# Editing a minibinder against OorD

The target is the 2-oxoglutarate-acceptor oxidoreductase subunit OorD from Bacillota.

Target sequence: MHLEAGFAASYRTISINTALCKGCGICAALCPGALRMTGSGKAAVSDQSLCTGCRNCENHCPDYAIFIKVA

Starting binder: SSSEPSPGLLFKVFKNFSPSELYQYIVKNKKKMKKFAKDATPEEKKKQKETAKDLLKAIQYLIENNDDFKDYLDDLEEALDDFKEILKELD

Computed backbone of the complex, before any changes:
């Protein structure tokens, strides 16, 4: 991926622990570009590059299953 | 008056869920925050305080503006009071 003139999309990694995820779907609804629900009913990352680091998914997950890591 | 922070973050999300699903989500978050309020770090308290405020706004809006939730009104009002108490503990 070629970055614009010294500007980068947020350098954040969305980490999902599917063992903890109970599939409420809130995170994917909050961030439908970056996150989705799988056929197994667990959250998954659709497009990591769309993460801005806002942490809405992390803050609103009732199961502590999703976290934003900063590299 | 239209420049207020939007309660719509969770409200936009909530319109995609049934009343039962939303109530369960609210109860899970209440349990999570009560469990961690005593032992939370200052950074964790700050995050949880913002989330509790978002939940309070969404619950209040559902009580006042959504007939689909009228069968849950007593439960929602109880949750509202519980989140107000959680906010006190996060101070």
């Amino acid at each position: 991926m070629h970055l614009e003139a010294g500007f980068a999309a947020s350098y954040r990694t969305i980490s999902i622990n599917t063992a903890l995820c109970k599939g409420c779907g809130i995170c994917a609804a909050l961030c439908p570009g970056a996150l989705r629900m799988t056929g197994s009913g667990k959250a998954a990352v659709s497009d990591q590059s769309l993460c801005t680091g806002c942490r809405n998914c992390e803050n609103h997950c009732p199961d502590y299953a999703i976290f934003i890591k900063v590299a | 008056s239209s420049s207020e922070p939007s309660p719509g973050l969770l409200f936009k999300v909530f319109k995609n869920f049934s009343p039962s699903e939303l109530y369960q989500y609210i109860v899970k978050n209440k349990k999570k925050m009560k469990k961690f309020a005593k032992d939370a770090t200052p950074e964790e308290k700050k995050k949880q305080k913002e989330t509790a405020k978002d939940l309070l706004k969404a619950i209040q809006y559902l009580i006042e503006n959504n007939d689909d939730f009228k069968d849950y009104l007593d439960d929602l009002e109880e949750a509202l009071d519980d989140f107000k108490e959680i906010l006190k503990e996060l101070d």

All structures and outcomes here are computed predictions, and none has been checked by experiment.

## Lysine 28 to arginine

Binder Lys28, in helix 2, rests against target Pro62. True or false: arginine here would boost predicted affinity.

False; it stays about level, and the starting design remains the baseline. Arg28 keeps the contact and adds a salt bridge to target Asp63, apparently too little to matter alone.

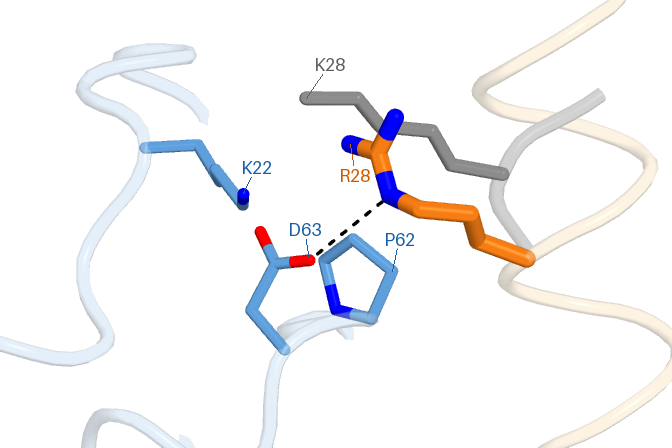
Lysine 28 (gray) to arginine (orange), with target Lys22, Pro62 and Asp63 in blue. Dashes in these pictures mark polar contacts in a single prediction; a bond that most other predictions lack is treated as absent in the text.

## Phenylalanine 36 to lysine, lysine 47 to aspartate

Binder Phe36 touches target Tyr64, while Lys47, in helix 3, pairs with target Glu58 near Arg55. Should this mutant be prioritized?

There is no particular reason to; predicted binding hardly changes, and the baseline stays. Lys36 bonds to target Glu58 and Asn59, perhaps replacing the salt bridge lost at position 47.

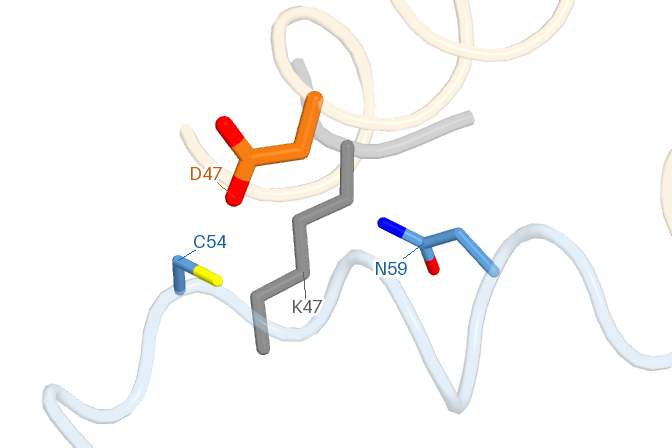
Lysine 47 to aspartate, overlaid near target Cys54 and Asn59.

## Lysine 32 to tyrosine, phenylalanine 36 to leucine

Binder Lys32 hydrogen-bonds to the target's Cys61 backbone and touches its Pro62 and Tyr64; binder Phe36 also meets that tyrosine. Do these edits improve binding, or are they a liability?

They are a predicted liability and are dropped. The binder has no reliable placement, possibly because it loses lysine's backbone bond.

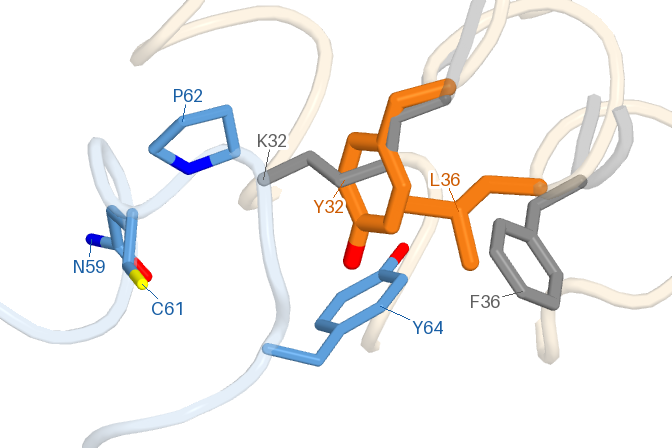
Lysine 32 to tyrosine and phenylalanine 36 to leucine, on the earlier pose beside target Asn59, Cys61, Pro62 and Tyr64.

## Valine 13 to lysine, aspartate 54 to serine

Binder Val13, in helix 1, contacts target Ile26, Ala29 and Leu30; binder Asp54 hydrogen-bonds to target His60. Would you expect these edits to destabilise the complex?

Yes, the modelled complex is less stable, so neither is kept. Its arrangement is uncertain, but lysine's charge plausibly suits that hydrophobic patch poorly.

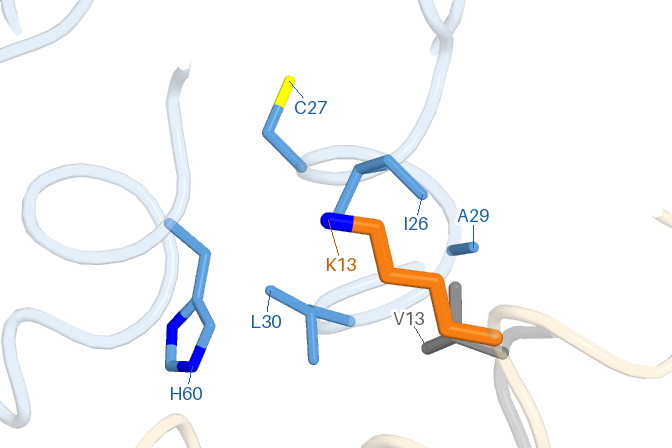
Valine 13 to lysine, on the earlier pose near target Ile26, Ala29 and Leu30.

## Asparagine 29 to methionine, threonine 51 to alanine

Binder Asn29 touches target Pro62; binder Thr51 lies against target Asn59 and His60, bonding to the former's backbone. Do these edits reduce binding?

No, they increase predicted binding, and both enter the baseline. Met29 spans target His60 and Pro62, while Ala51 keeps its packing without the bond. Broader nonpolar contact or reduced crowding could be responsible.

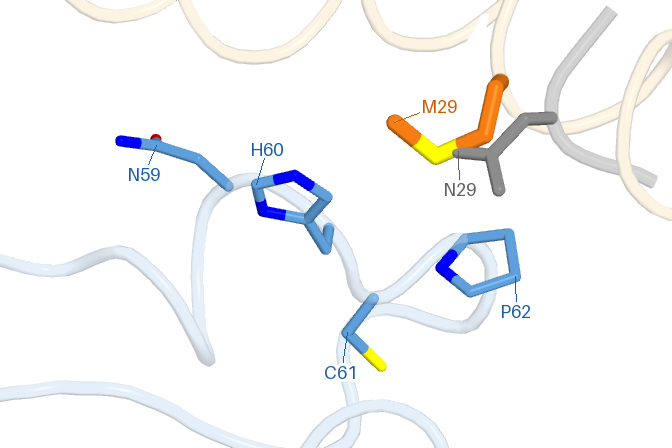
Asparagine 29 to methionine, with target Asn59 through Pro62.

## Phenylalanine 17 to alanine, methionine 29 to leucine

The binder's loop residue Phe17 touches target Ile26, and its Met29 covers target His60 and Pro62. How should this mutant rank against the baseline?

Far below it in predicted binding, so it is discarded. No dependable pose emerges; shortening both side chains may strip away useful packing.

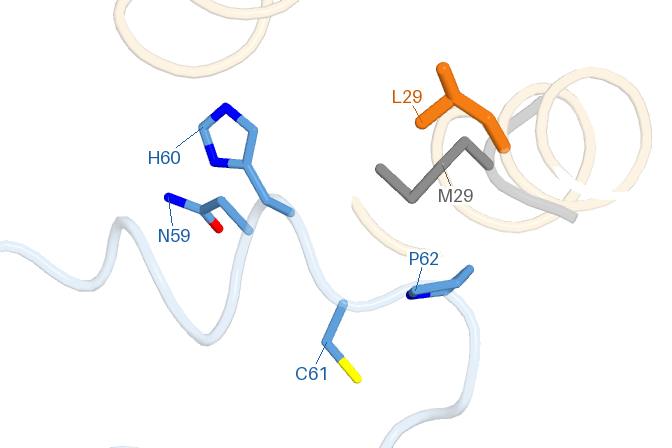
Methionine 29 to leucine, on the earlier pose beside target Asn59 through Pro62.

## Leucine 10 to lysine, methionine 29 to leucine

Binder Leu10 meets target Leu30, and binder Met29 meets target His60 and Pro62. True or false: these edits would boost affinity.

False; predicted affinity drops sharply, and the baseline stands. Placement is again uncertain. Leu29 is common to both setbacks, but charge at a greasy contact could also explain this one.

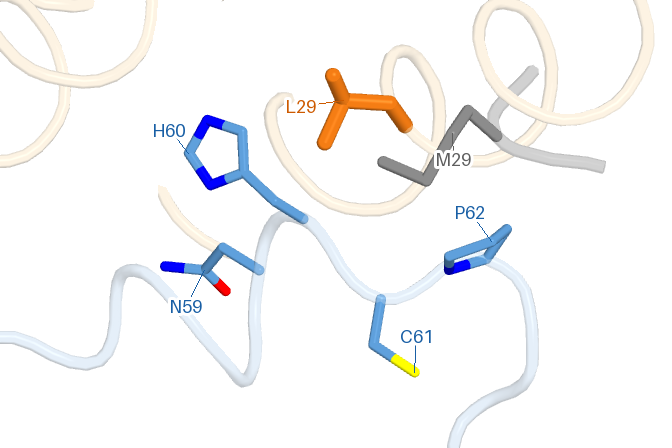
Methionine 29 to leucine, with target Asn59 through Pro62.

## Lysine 32 to arginine

Binder Lys32 bonds to the target backbone at Glu58 and Cys61 and leans on target Tyr64. Does arginine deserve priority?

No, set it aside; predicted binding falls. Arg32 keeps those contacts, but the binder shifts and its Lys28 loses target Pro62 and Asp63. The bulkier tip seems to fit at a neighbour's expense.

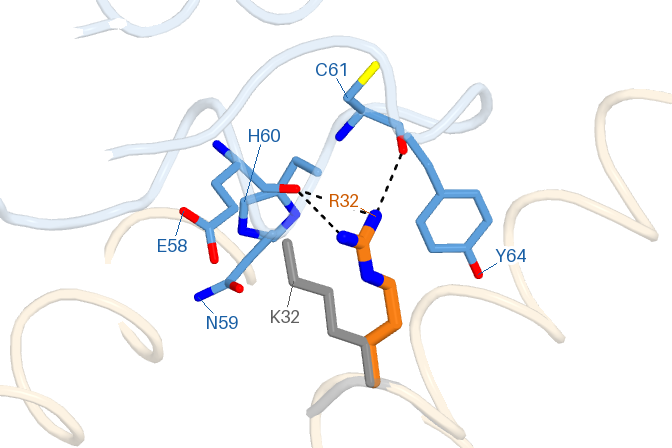
Lysine 32 to arginine, overlaid near target Glu58, Asn59, Cys61 and Tyr64.

## Lysine 28 to arginine, lysine 35 to arginine

Binder Lys28 touches target Pro62 and pairs with Asp63; binder Lys35 only grazes target Tyr64. Are two arginines an improvement or a liability?

They improve predicted binding and are carried forward. Arg28 adds packing against target Asp63, and Arg35 packs and hydrogen-bonds with target Tyr64. Either broader side chain may contribute.

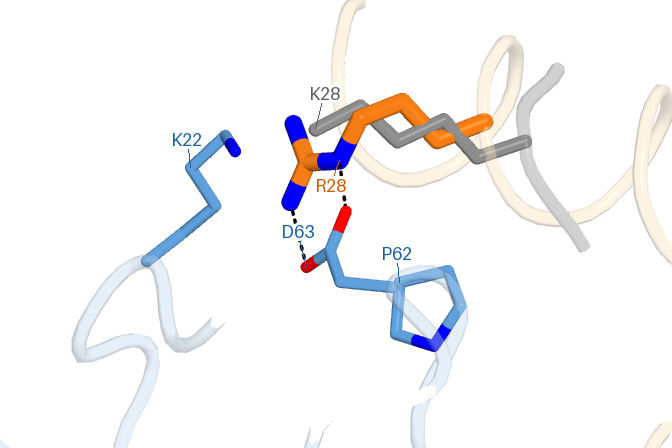
Lysine 28 to arginine, with target Lys22, Pro62 and Asp63.

## Arginine 28 to valine

Binder Arg28 lies along target Pro62 and forms a salt bridge with target Asp63. Would you expect valine to destabilise the complex?

Yes, the prediction is severe destabilisation, so arginine stays. The mutant cannot be placed reliably; short, uncharged valine presumably loses both reach and charge pairing.

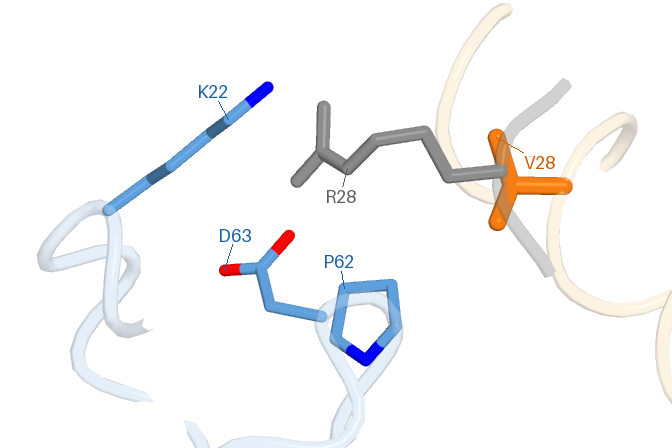
Arginine 28 to valine, with target Lys22, Pro62 and Asp63.

## Serine 6 to valine

Binder Ser6, in helix 1, has no lasting target contact. Does valine reduce binding?

No, it raises predicted binding and joins the baseline. Val6 reaches target Leu30, probably extending the hydrophobic contact.

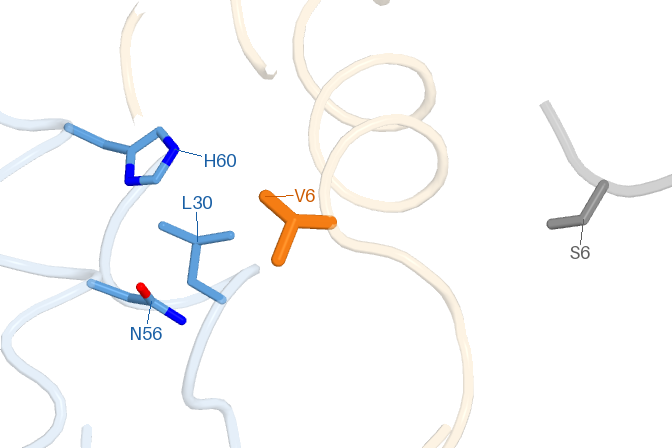
Serine 6 to valine, overlaid near target Leu30, Asn56 and His60.

## Phenylalanine 17 to glycine, arginine 35 to leucine

Binder Phe17 now touches target Cys24, while binder Arg35 merely brushes target Tyr64. Where should this mutant rank?

Far below the baseline in predicted binding, and it is dropped. Neither new residue holds a contact, and binder Phe14, Gln48 and Leu55 lose theirs. The missing ring is a likely cause, though it is not tested alone.

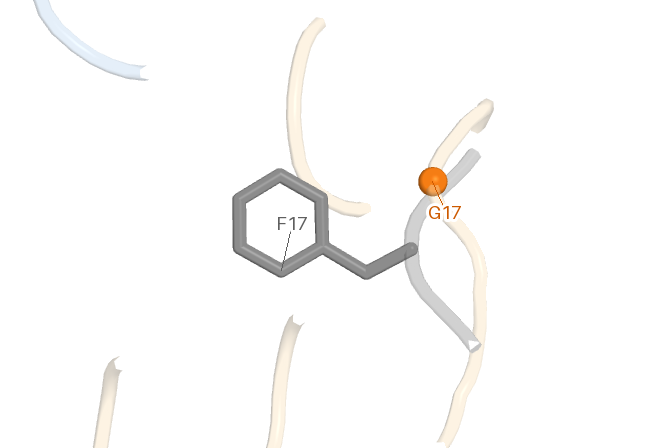
Phenylalanine 17 to glycine, with the old binder laid onto the new pose.

## Leucine 10 to serine, lysine 47 to threonine

Binder Leu10 contacts target Leu30 and His60; binder Lys47 skims target Asn59. True or false: these edits would boost affinity.

False; predicted affinity falls steeply, and neither is kept. Ser10 loses both contacts while Thr47 remains marginal, which suggests that lost leucine packing is the main cost.

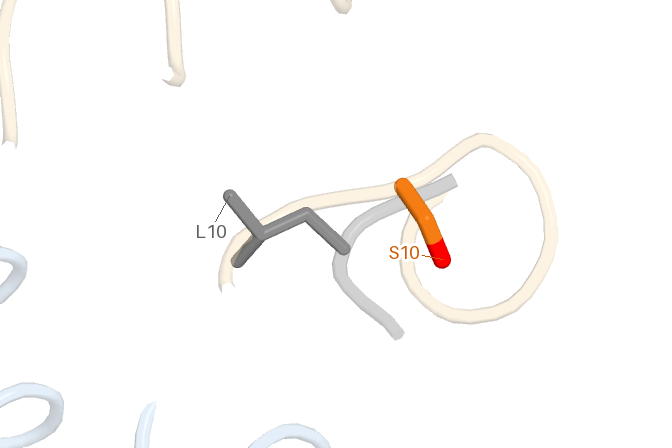
Leucine 10 to serine, with the old binder laid onto the new pose.

## Arginine 35 to lysine, lysine 47 to leucine

Binder Arg35 and Lys47 only just reach target Tyr64 and Asn59, respectively. Is this mutant worth prioritizing?

Not particularly; predicted binding is about unchanged, and the baseline stays. Both replacements only graze the target, which probably explains the tolerance.

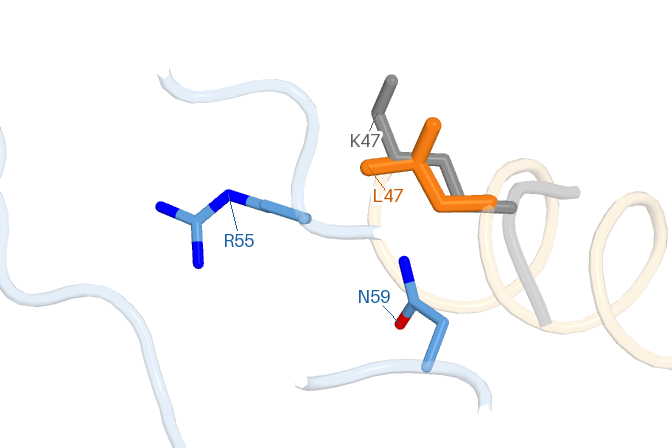
Lysine 47 to leucine, with target Arg55 and Asn59.

## Valine 6 to proline, phenylalanine 14 to alanine

Binder Val6 and Phe14 sit against target Leu30 and Ile26, respectively. Do these edits help binding, or are they a liability?

They are a predicted liability and are left out. Neither replacement keeps a steady contact, and new packing elsewhere on helix 1 apparently fails to compensate.

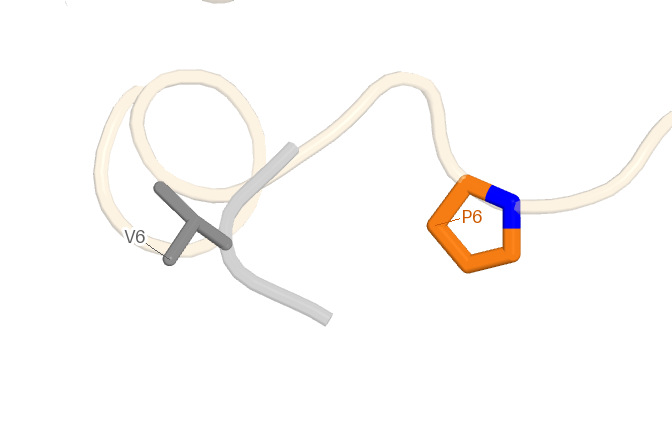
Valine 6 to proline, with the old binder laid onto the new pose.

## Lysine 32 to leucine, alanine 51 to threonine

Binder Lys32 bonds to the target's Glu58 and Cys61 backbone; binder Ala51 nestles against target Asn59 and His60. Would you expect these edits to destabilise the complex?

Yes, predicted stability falls greatly, and both are rejected. The binder shifts: Leu32 touches target Asn59 and His60, Thr51 bonds to target Asn56, and binder Tyr25 loses its hydrogen bond. Leucine's inability to replace lysine's bonds probably contributes.

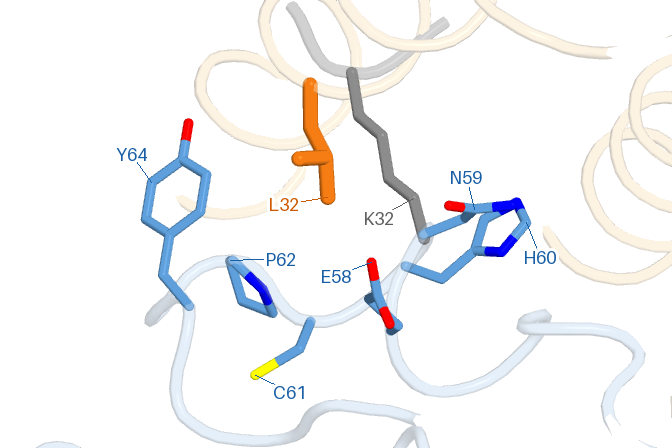
Lysine 32 to leucine, overlaid near target Glu58 through Pro62 and Tyr64.

## Lysine 47 to arginine, aspartate 54 to glutamate

Binder Lys47 and Asp54 make only glancing contact with target Asn59 and His60, respectively. Do these edits reduce binding?

No, predicted binding increases, and both are kept. Glu54 hydrogen-bonds to target His60, and Arg47 lies against target Arg55 despite their like charges. Longer reach may help at either position.

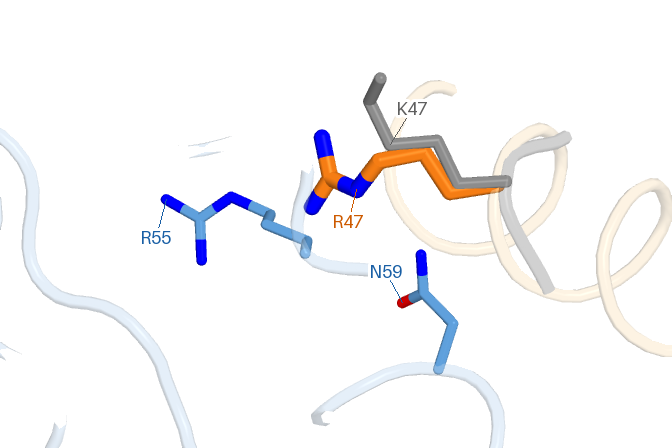
Lysine 47 to arginine, with target Arg55 and Asn59.

## What this target wants from a binder

The best design carries Val6, Arg28, Met29, Arg35, Arg47, Ala51 and Glu54. Its interface is confidently modelled, and its predicted binding far exceeds that of the starting design.

Final binder: SSSEPVPGLLFKVFKNFSPSELYQYIVRMKKKMKRFAKDATPEEKKRQKEAAKELLKAIQYLIENNDDFKDYLDDLEEALDDFKEILKELD

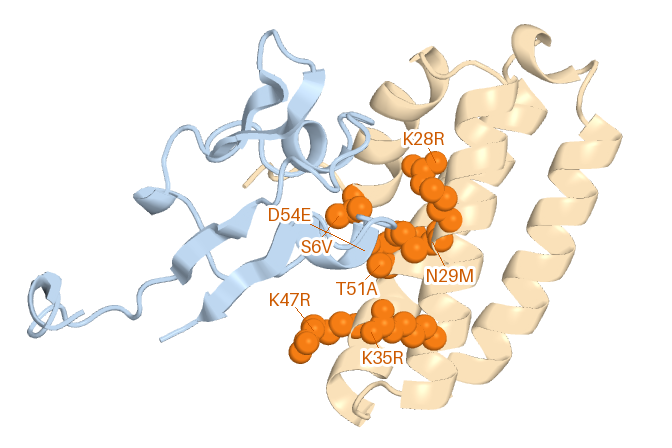
The final complex, with the target pale blue, the binder pale orange and the changed side chains as orange spheres.

The predictions favor hydrophobic side chains at binder positions 6, 9, 10, 13, 14 and 17, covering the target's Cys24, Ile26, Ala29 and Leu30. Along the target's stretch from Glu58 to Tyr64, they favor a binder with Tyr25 and Lys32 bonding to backbone, Met29 supplying packing, and a long positive side chain at 28 facing target Asp63. On helix 3, small Ala51, hydrogen-bonding Glu54 and nonpolar Leu55 surround target His60. Binder positions 35 and 47 appear more forgiving.

The predictions argue against shrinking or charging the hydrophobic face, putting valine at 28, or replacing binder Lys32, even with arginine. Leucine at 29 is also suspect, although this, like much of the advice, rests on paired edits whose separate effects are unknown.